# A nanobody on the ClpS core domain, residue by residue

The target is the core domain of a ClpS adaptor protein from Bacteroidota; ClpS proteins hand selected substrates to the Clp protease. The binder is a nanobody of 118 residues. Numbering is sequential along each chain shown, not by an antibody scheme.

Target sequence: MTFSHADTDELILTEVIEELDSDNTGNVARLIVFNDEHNTFNWVIDCFMQVLNHSEAQAEQLALLIHLKGKATVKTAPKSVLKPFKDSLTDKGLSVIIEEDSGK

Starting nanobody: QVQLQESGGGLVQPGGSLRLSCIASGRTSSILAMGWFRQVPGKERTFVSGITWKHGTTYYVNSVKGRFTISRDRAKNTVYLQMNSLKPEDTAVYYCAALLYDSPGQYWGQGTQVTVSS

Co-folded model of the target and the binder:
Amino acid sequence: MTFSHADTDELILTEVIEELDSDNTGNVARLIVFNDEHNTFNWVIDCFMQVLNHSEAQAEQLALLIHLKGKATVKTAPKSVLKPFKDSLTDKGLSVIIEEDSGK
Amino acid sequence: QVQLQESGGGLVQPGGSLRLSCIASGRTSSILAMGWFRQVPGKERTFVSGITWKHGTTYYVNSVKGRFTISRDRAKNTVYLQMNSLKPEDTAVYYCAALLYDSPGQYWGQGTQVTVSS
Repeated sequence: MTFSHADTDELILTEVIEELDSDNTGNVARLIVFNDEHNTFNWVIDCFMQVLNHSEAQAEQLALLIHLKGKATVKTAPKSVLKPFKDSLTDKGLSVIIEEDSGK
Repeated sequence: QVQLQESGGGLVQPGGSLRLSCIASGRTSSILAMGWFRQVPGKERTFVSGITWKHGTTYYVNSVKGRFTISRDRAKNTVYLQMNSLKPEDTAVYYCAALLYDSPGQYWGQGTQVTVSS
């Protein structure tokens, strides 16, 4: 029997960490990390702390959310702000995209 | 590897209470989180509640919020699920689950039956 991700609207995706950036240049986009079967939780958590400056608790919450739901938004900012974060997380072996709002 | 052993299931009347326990053994120093899933025959296993090991952050599915309480005892490598105000729709096999910091994937117990009927 295959397990799907739980219906977990109680799992709070805490987007508050994404509003630390006061530089508002360009359109808002989302940095999205997908679950993979190769990286350990330890590595994912360290990447979020080192690259995104998340607290350990926030990084744990996001890593769990990615595991349970298959993906999570880990930062929201203009695309130009997200690009170096995406590149760094990708270099560290995570599956990462930037998802823009429409038309850009 | 970690091994998980559940206990505390049984038959109760609606409105009753049960306390599930799950003891972890093996590589317990690597536990990131533990929790509970449940499965009704013919349906997929679904998330119920979880707790992070180091920080103690708790998570609940909406249908059990306010009725179930998850807790852990790090010294005993045990997670607990206190289930109050039980309803017939809580009837399921309850599985303990664990996530480790240094391994991908999820570890499962064998399950314990909870039956809520009058």

An interface score taken from a structure prediction model underlies every effect described here, so structures and outcomes alike are computed, not measured.

## The site and the starting contacts

The site is largely helical. On the target, Phe41, Asn42 and Ile45 form one patch, and the stretch from Glu56 to Leu68 offers acidic side chains (Glu56, Glu60) beside small and greasy ones (Ala57, Leu64). A strand, Leu11 to Leu13, lies at the edge.

All three binder loops took part in the starting model. Leu32 in CDR1 met Phe41 and Glu60. In CDR2, Lys54 paired with Glu56, His55 covered Ala57 and Tyr59 reached Leu64. In CDR3, Leu99 sat between Phe41 and His67, Tyr101 bonded to the Phe41 and Asn42 backbone and to Glu60, and Gln106 bonded to His67. Each variant below is compared with the parent, the best design at that point.

## CDR2 at Glu56 and CDR3 near Thr40

The first variant carried H55F. The parent's His55, in CDR2, rested on target Ala57. The H55F variant is thought to leave this binder about as able to bind the target, so the parent stayed. Phe55 spread over Glu56, Ala57 and Glu60, but two of those are acidic, and a greasy ring probably gains little from them.

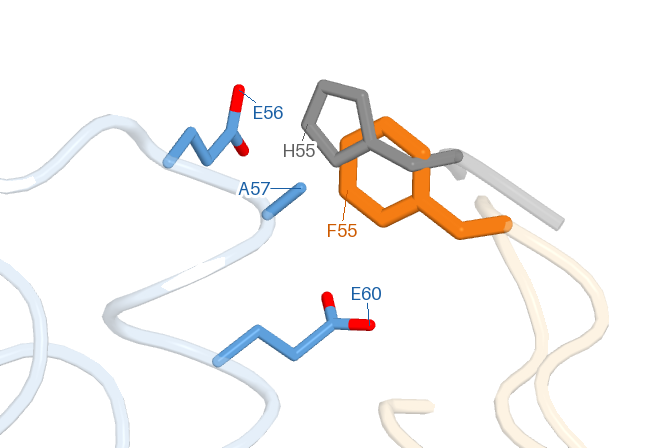
H55F in close-up, with the old side chain gray, the new one orange and target residues Glu56, Ala57 and Glu60 blue. Throughout, dashed lines are the polar contacts of just the one model drawn; some don't hold up in repeat predictions, and the text doesn't count them.

Next came D102A, in CDR3, where Asp102 only grazed the target's Thr40. Per the model, D102A probably impairs recognition of the target, and severely; the parent was kept. No reliable placement of the variant emerged. So slight a contact doesn't explain so large a loss, though the edit does remove a negative charge.

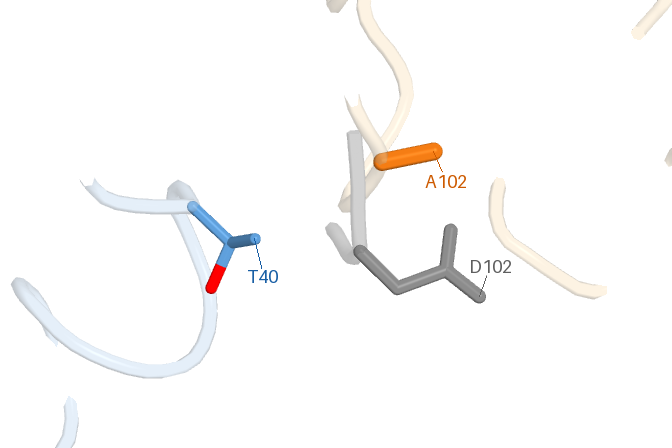
D102A laid onto the earlier design's pose, with target residue Thr40.

K54S returned to CDR2, where Lys54 formed a salt bridge with target Glu56. In the K54S variant, the predicted bond with the target is far weaker than in the parent, which remained in place. The model again gave no trustworthy pose. Serine has no charge to offer Glu56, which is the likely reason.

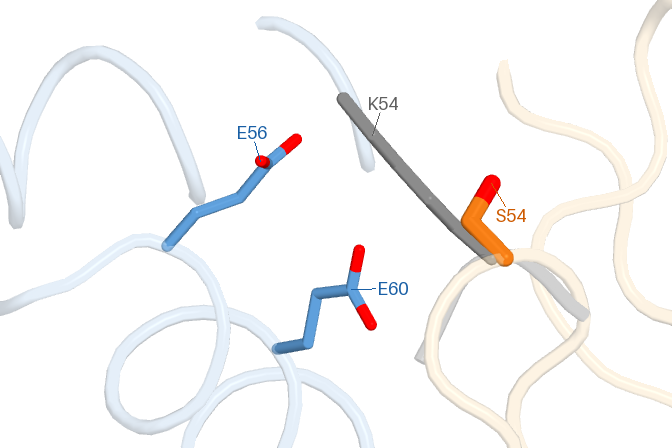
K54S laid onto the earlier design's pose, with target residues Glu56 and Glu60.

## CDR3 at His67 and CDR2 at Thr14

Q106E changed a CDR3 residue whose side chain lay against the target's His67 and hydrogen-bonded to it. If we introduce Q106E, what we should see, according to the prediction, is tighter binding, and this variant became the new parent. Glu106 kept both contacts with His67. Its negative charge may suit a histidine, which can carry a positive one. Elsewhere, Thr57 now bonded to Gln61, Tyr59 touched Leu13 and Asn62 touched Ile12.

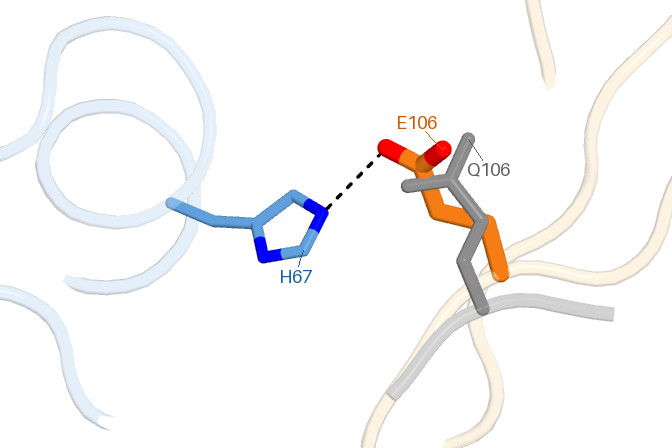
Q106E in close-up, with target residue His67.

T58M was made on that Glu106 parent. Thr58, in CDR2, used its backbone to hydrogen-bond to target Thr14. Logged T58M. Predicted affinity for the target: maintained, at about the parent's level, so the edit was not carried forward. Met58 held no lasting contact with the target. The model seems to tolerate losing this bond, and the contacts don't show what makes up for it.

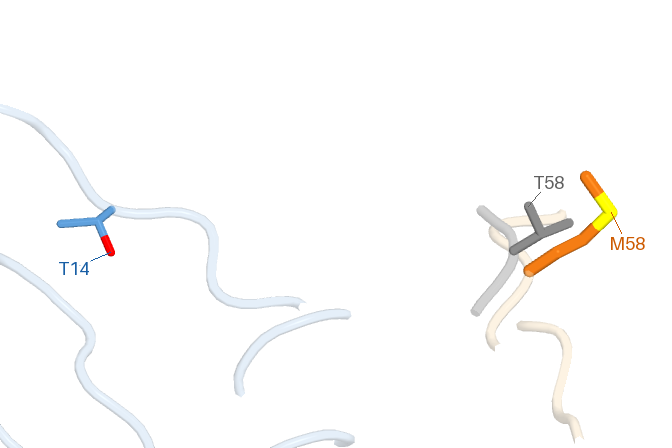
T58M in close-up, with target residue Thr14.

D102K put a positive charge where Asp102 sat at the fringe of Thr40 and Asn42. As long as D102K is included, the binder is expected to underperform the parent, which was retained. Lys102 had the same marginal contacts, while Tyr59 lost Leu11 and Leu13 and Asn62 lost Ile12. Those losses lie away from the edit, so the direct contacts don't explain the result. Like D102A, though, the edit removes the aspartate's negative charge.

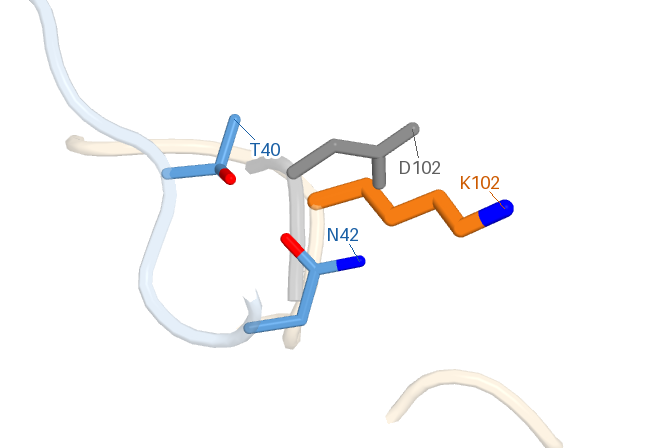
D102K in close-up, with target residues Thr40 and Asn42.

## CDR2 at Glu60 and Gln61, CDR3 at Phe41

T52R addressed a CDR2 threonine lying just within reach of target Glu60 and Leu64. The T52R variant is thought to leave this binder less able to bind the target, and the parent stood. Arg52 did form a salt bridge with Glu60, but the whole pose shifted. Pro104 gained Glu37, while Phe47 lost Leu11, His55 lost Ala57 and Thr57 lost its bond to Gln61. The new charge pair probably didn't repay those losses.

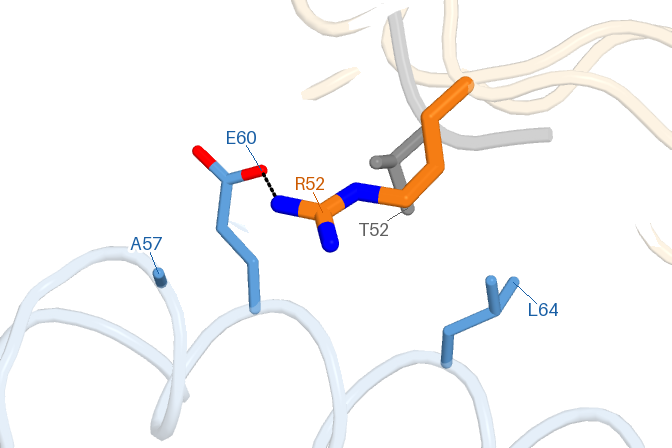
T52R in close-up, with target residues Ala57, Glu60 and Leu64.

T57R replaced the CDR2 threonine that rested on Gln61 and hydrogen-bonded to it. Per the model, T57R probably impairs recognition of the target, so the parent was unchanged. Arg57 still touched Gln61 but without the hydrogen bond. The pose moved, and framework Phe47 lost Leu11 and Leu68 while Tyr59 lost Leu11. Arginine's bulk was probably hard to fit here.

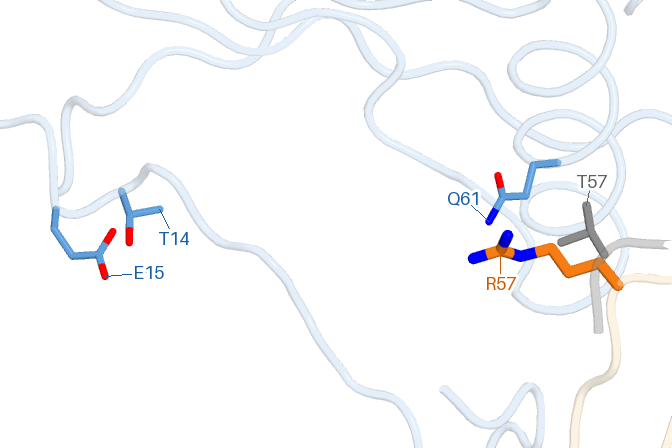
T57R in close-up, with target residues Thr14, Glu15 and Gln61.

L99R came next, in CDR3, where Leu99 was set against the target's Phe41 and His67. In the L99R variant, the predicted bond with the target is much weaker than in the parent, which was kept. The model could not settle on a pose. A charged side chain is probably a poor substitute for a greasy one beside Phe41.

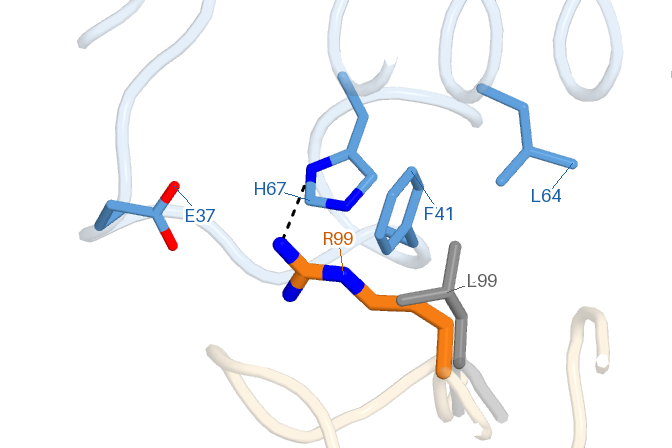
L99R in close-up, with target residues Glu37, Phe41, Leu64 and His67.

## Glu56, His67 and the leucine edge

K54S was tried again, now on the parent with Glu106, where Lys54 both lay along Glu56 and formed a salt bridge with it. If we introduce K54S here, what we should see in the model is much looser binding; the parent held. Ser54 made no stable contact, and Phe47 lost Leu11, Asn62 lost Ile12 and Tyr101 lost its packing against Glu60. The missing positive charge is again the likely cause.

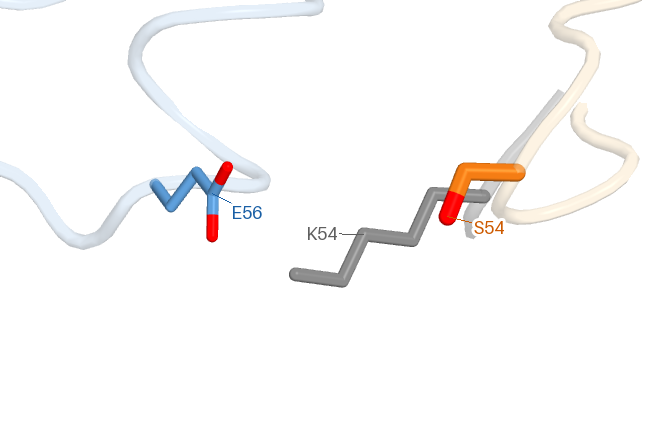
K54S on the Glu106 parent, with target residue Glu56.

E106H altered the CDR3 glutamate that bonded to His67. Logged E106H. Predicted affinity for the target: worsened, and the glutamate stayed. His106 still touched and hydrogen-bonded to His67, but the pose shifted. Leu32 gained Leu64, while Phe47 and Tyr59 lost Leu11 and Thr57 lost its bond to Gln61. With the direct contacts preserved, the loss of negative charge is a plausible reason.

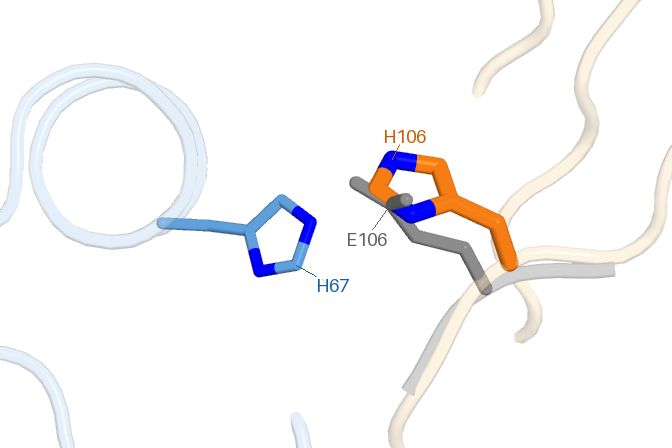
E106H in close-up, with target residue His67.

K54H gave CDR2 a shorter side chain that is only sometimes charged, in place of the lysine paired with Glu56. As long as K54H is included, the binder is expected to underperform the parent by a wide margin, so Lys54 was retained. No dependable pose was found. Histidine is probably too short, or too weakly charged, to stand in for lysine.

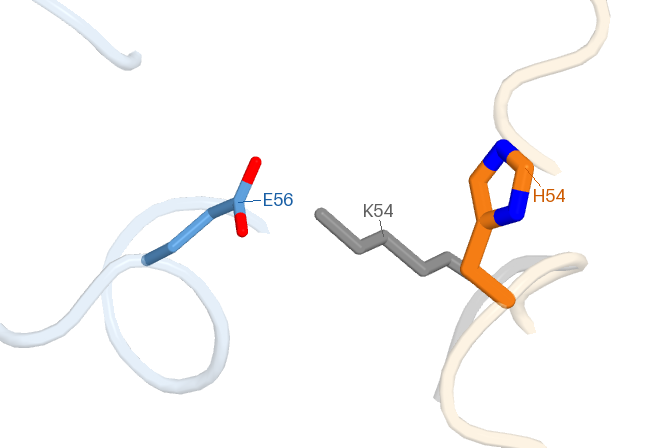
K54H laid onto the earlier design's pose, with target residue Glu56.

Y59R changed a CDR2 tyrosine that covered the target's Leu11, Leu13 and Leu64. The Y59R variant is thought to leave this binder less able to bind the target, and the tyrosine remained. Arg59 hydrogen-bonded to Gln61 instead, in a shifted pose. Leu32 gained Leu64, but Phe47 lost Leu11, Thr57 lost its Gln61 bond and Asn62 lost Ile12. A charged chain is probably a weak replacement for an aromatic ring among leucines.

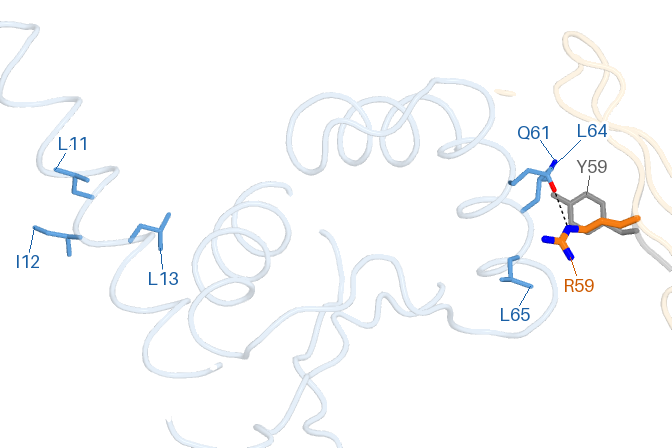
Y59R in close-up, with target residues Leu11, Ile12, Leu13, Gln61, Leu64 and Leu65.

## CDR1 at Phe41, and the loops around it

L32N turned to CDR1, where Leu32 leaned on target Phe41 and Glu60. Per the model, L32N probably impairs recognition of the target, and badly; the parent stayed. The variant had no reliable pose. Asparagine is polar, and likely gives Phe41 much less greasy surface to meet.

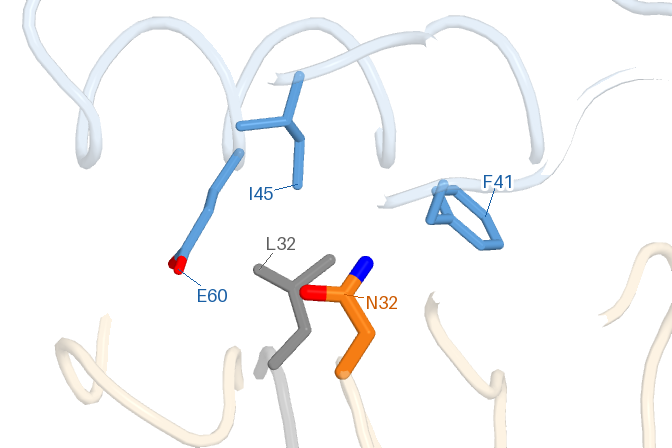
L32N in close-up, with target residues Phe41, Ile45 and Glu60.

T57S trimmed the CDR2 threonine that touched and hydrogen-bonded to Gln61. In the T57S variant, the predicted bond with the target is stronger than in the parent, so Ser57 joined Glu106 in a new parent. Ser57 kept both contacts with Gln61, and His55 gained a hydrogen bond to Glu56. Serine keeps the hydroxyl in a smaller side chain, which may ease the fit.

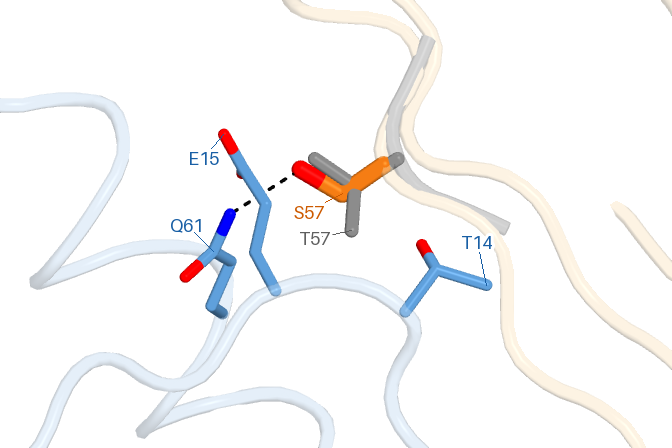
T57S in close-up, with target residues Thr14, Glu15 and Gln61.

H55Y was made on this parent, whose His55 bonded to Glu56 and covered Ala57. If we introduce H55Y, what the model leads us to expect is steady binding, about level with the parent, which was not replaced. Tyr55 kept the bond and spread over Glu56, Ala57 and Glu60, but Lys54 no longer lay along Glu56. That loss may have offset the broader contact.

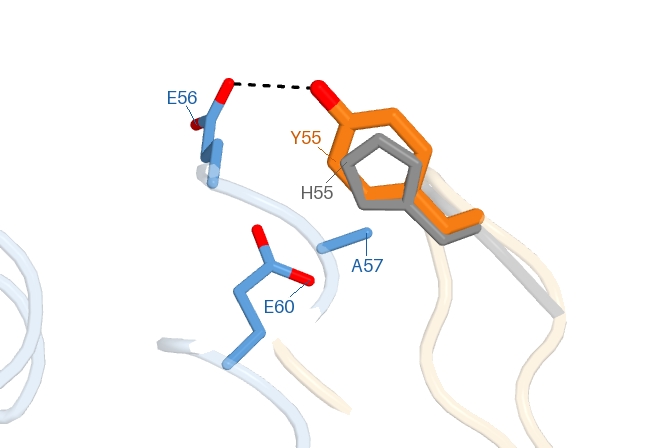
H55Y in close-up, with target residues Glu56, Ala57 and Glu60.

K54G took away the whole side chain that paired with Glu56. Logged K54G. Predicted affinity for the target: greatly worsened, leaving the parent as it was. Gly54 had no durable contact. His55 lost its bond to Glu56, and Ser57 lost both its bond to Gln61 and its packing there. Glycine offers nothing to balance Glu56's charge, the probable root of the trouble.

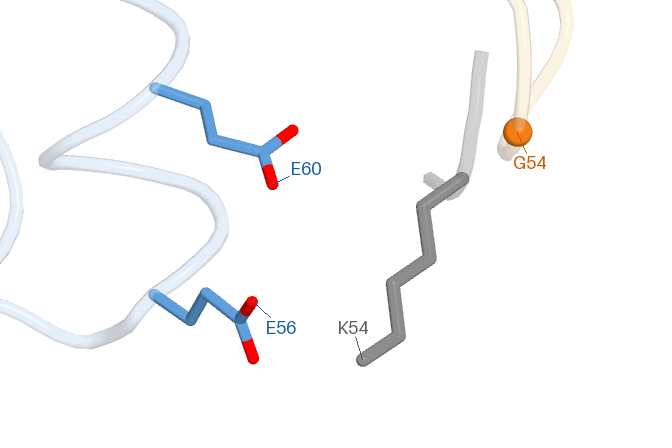
K54G in close-up, with target residues Glu56 and Glu60.

L100I swapped one greasy CDR3 residue for another of the same size; Leu100 only brushed target Phe41. As long as L100I is included, the binder is expected to fall far short of the parent, which was kept. Ile100 brushed Phe41 just as lightly. Pro104 gained Glu37, but Ser57 lost its contacts with Gln61, and Tyr59 lost a bond to that residue's backbone. The contacts don't explain why so small an edit would do this.

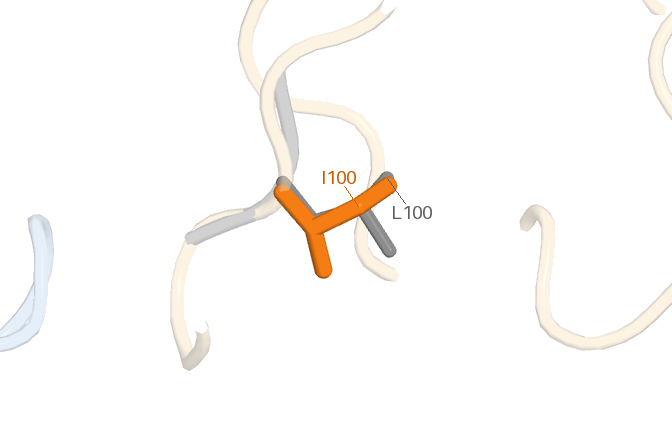
L100I in close-up, with no target residue near enough to be drawn.

L32F went back to CDR1, where Leu32 still met Phe41 and Glu60. The L32F variant is thought to leave this binder far better able to bind the target, and it became the new parent. Phe32 reached Phe41, Ile45, Glu60, Ala63 and Leu64. Farther off, Val61 and Ser63 both gained Asp9, Ser63 through a hydrogen bond. A larger aromatic side chain probably fills more of this greasy patch.

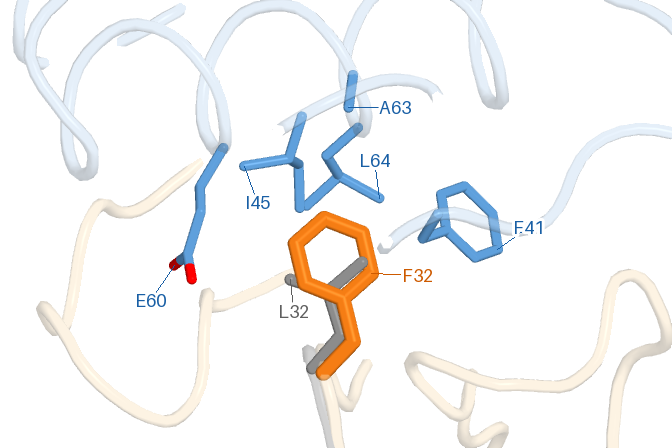
L32F in close-up, with target residues Phe41, Ile45, Glu60, Ala63 and Leu64.

## The best design and what this target wants

The best design carries Q106E, T57S and L32F, and is predicted to bind far better than the starting nanobody.

Best design: QVQLQESGGGLVQPGGSLRLSCIASGRTSSIFAMGWFRQVPGKERTFVSGITWKHGSTYYVNSVKGRFTISRDRAKNTVYLQMNSLKPEDTAVYYCAALLYDSPGEYWGQGTQVTVSS

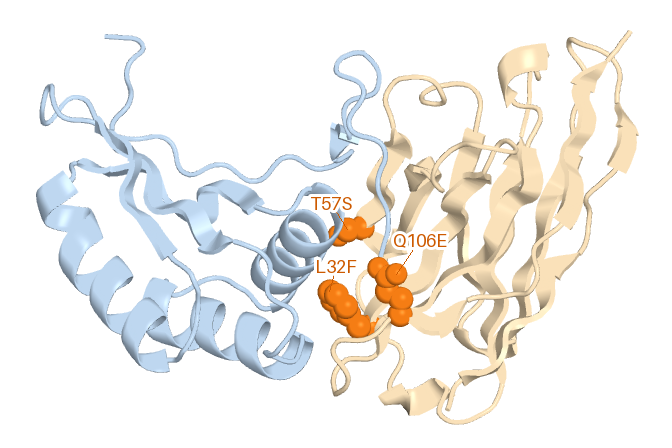
The whole complex, target pale blue and binder pale orange, with the side chains that differ from the start as orange spheres.

What the predictions favor is a greasy center with charges matched around it. Binder position 32 wants a large aromatic side chain against Phe41, Ile45 and Leu64: phenylalanine outdid leucine, and asparagine failed badly. Position 99 should stay greasy beside Phe41, and position 59 should keep its tyrosine against the leucines, since arginine did worse at both.

Position 54 calls for lysine opposite Glu56; serine, histidine and glycine all fared far worse. Position 106 favors glutamate facing His67, over both glutamine and histidine. Position 57 suits a small hydroxyl side chain at Gln61, with serine ahead of threonine and arginine behind.

Position 55 is forgiving, as phenylalanine and tyrosine each matched histidine, and methionine was tolerated at position 58. Asp102 and Leu100 are best left alone, although their slight contacts don't say why. Above all, the predictions advise against adding arginine for the sake of one new contact. At position 52 it gained a salt bridge to Glu60, and the binder was still predicted to be worse.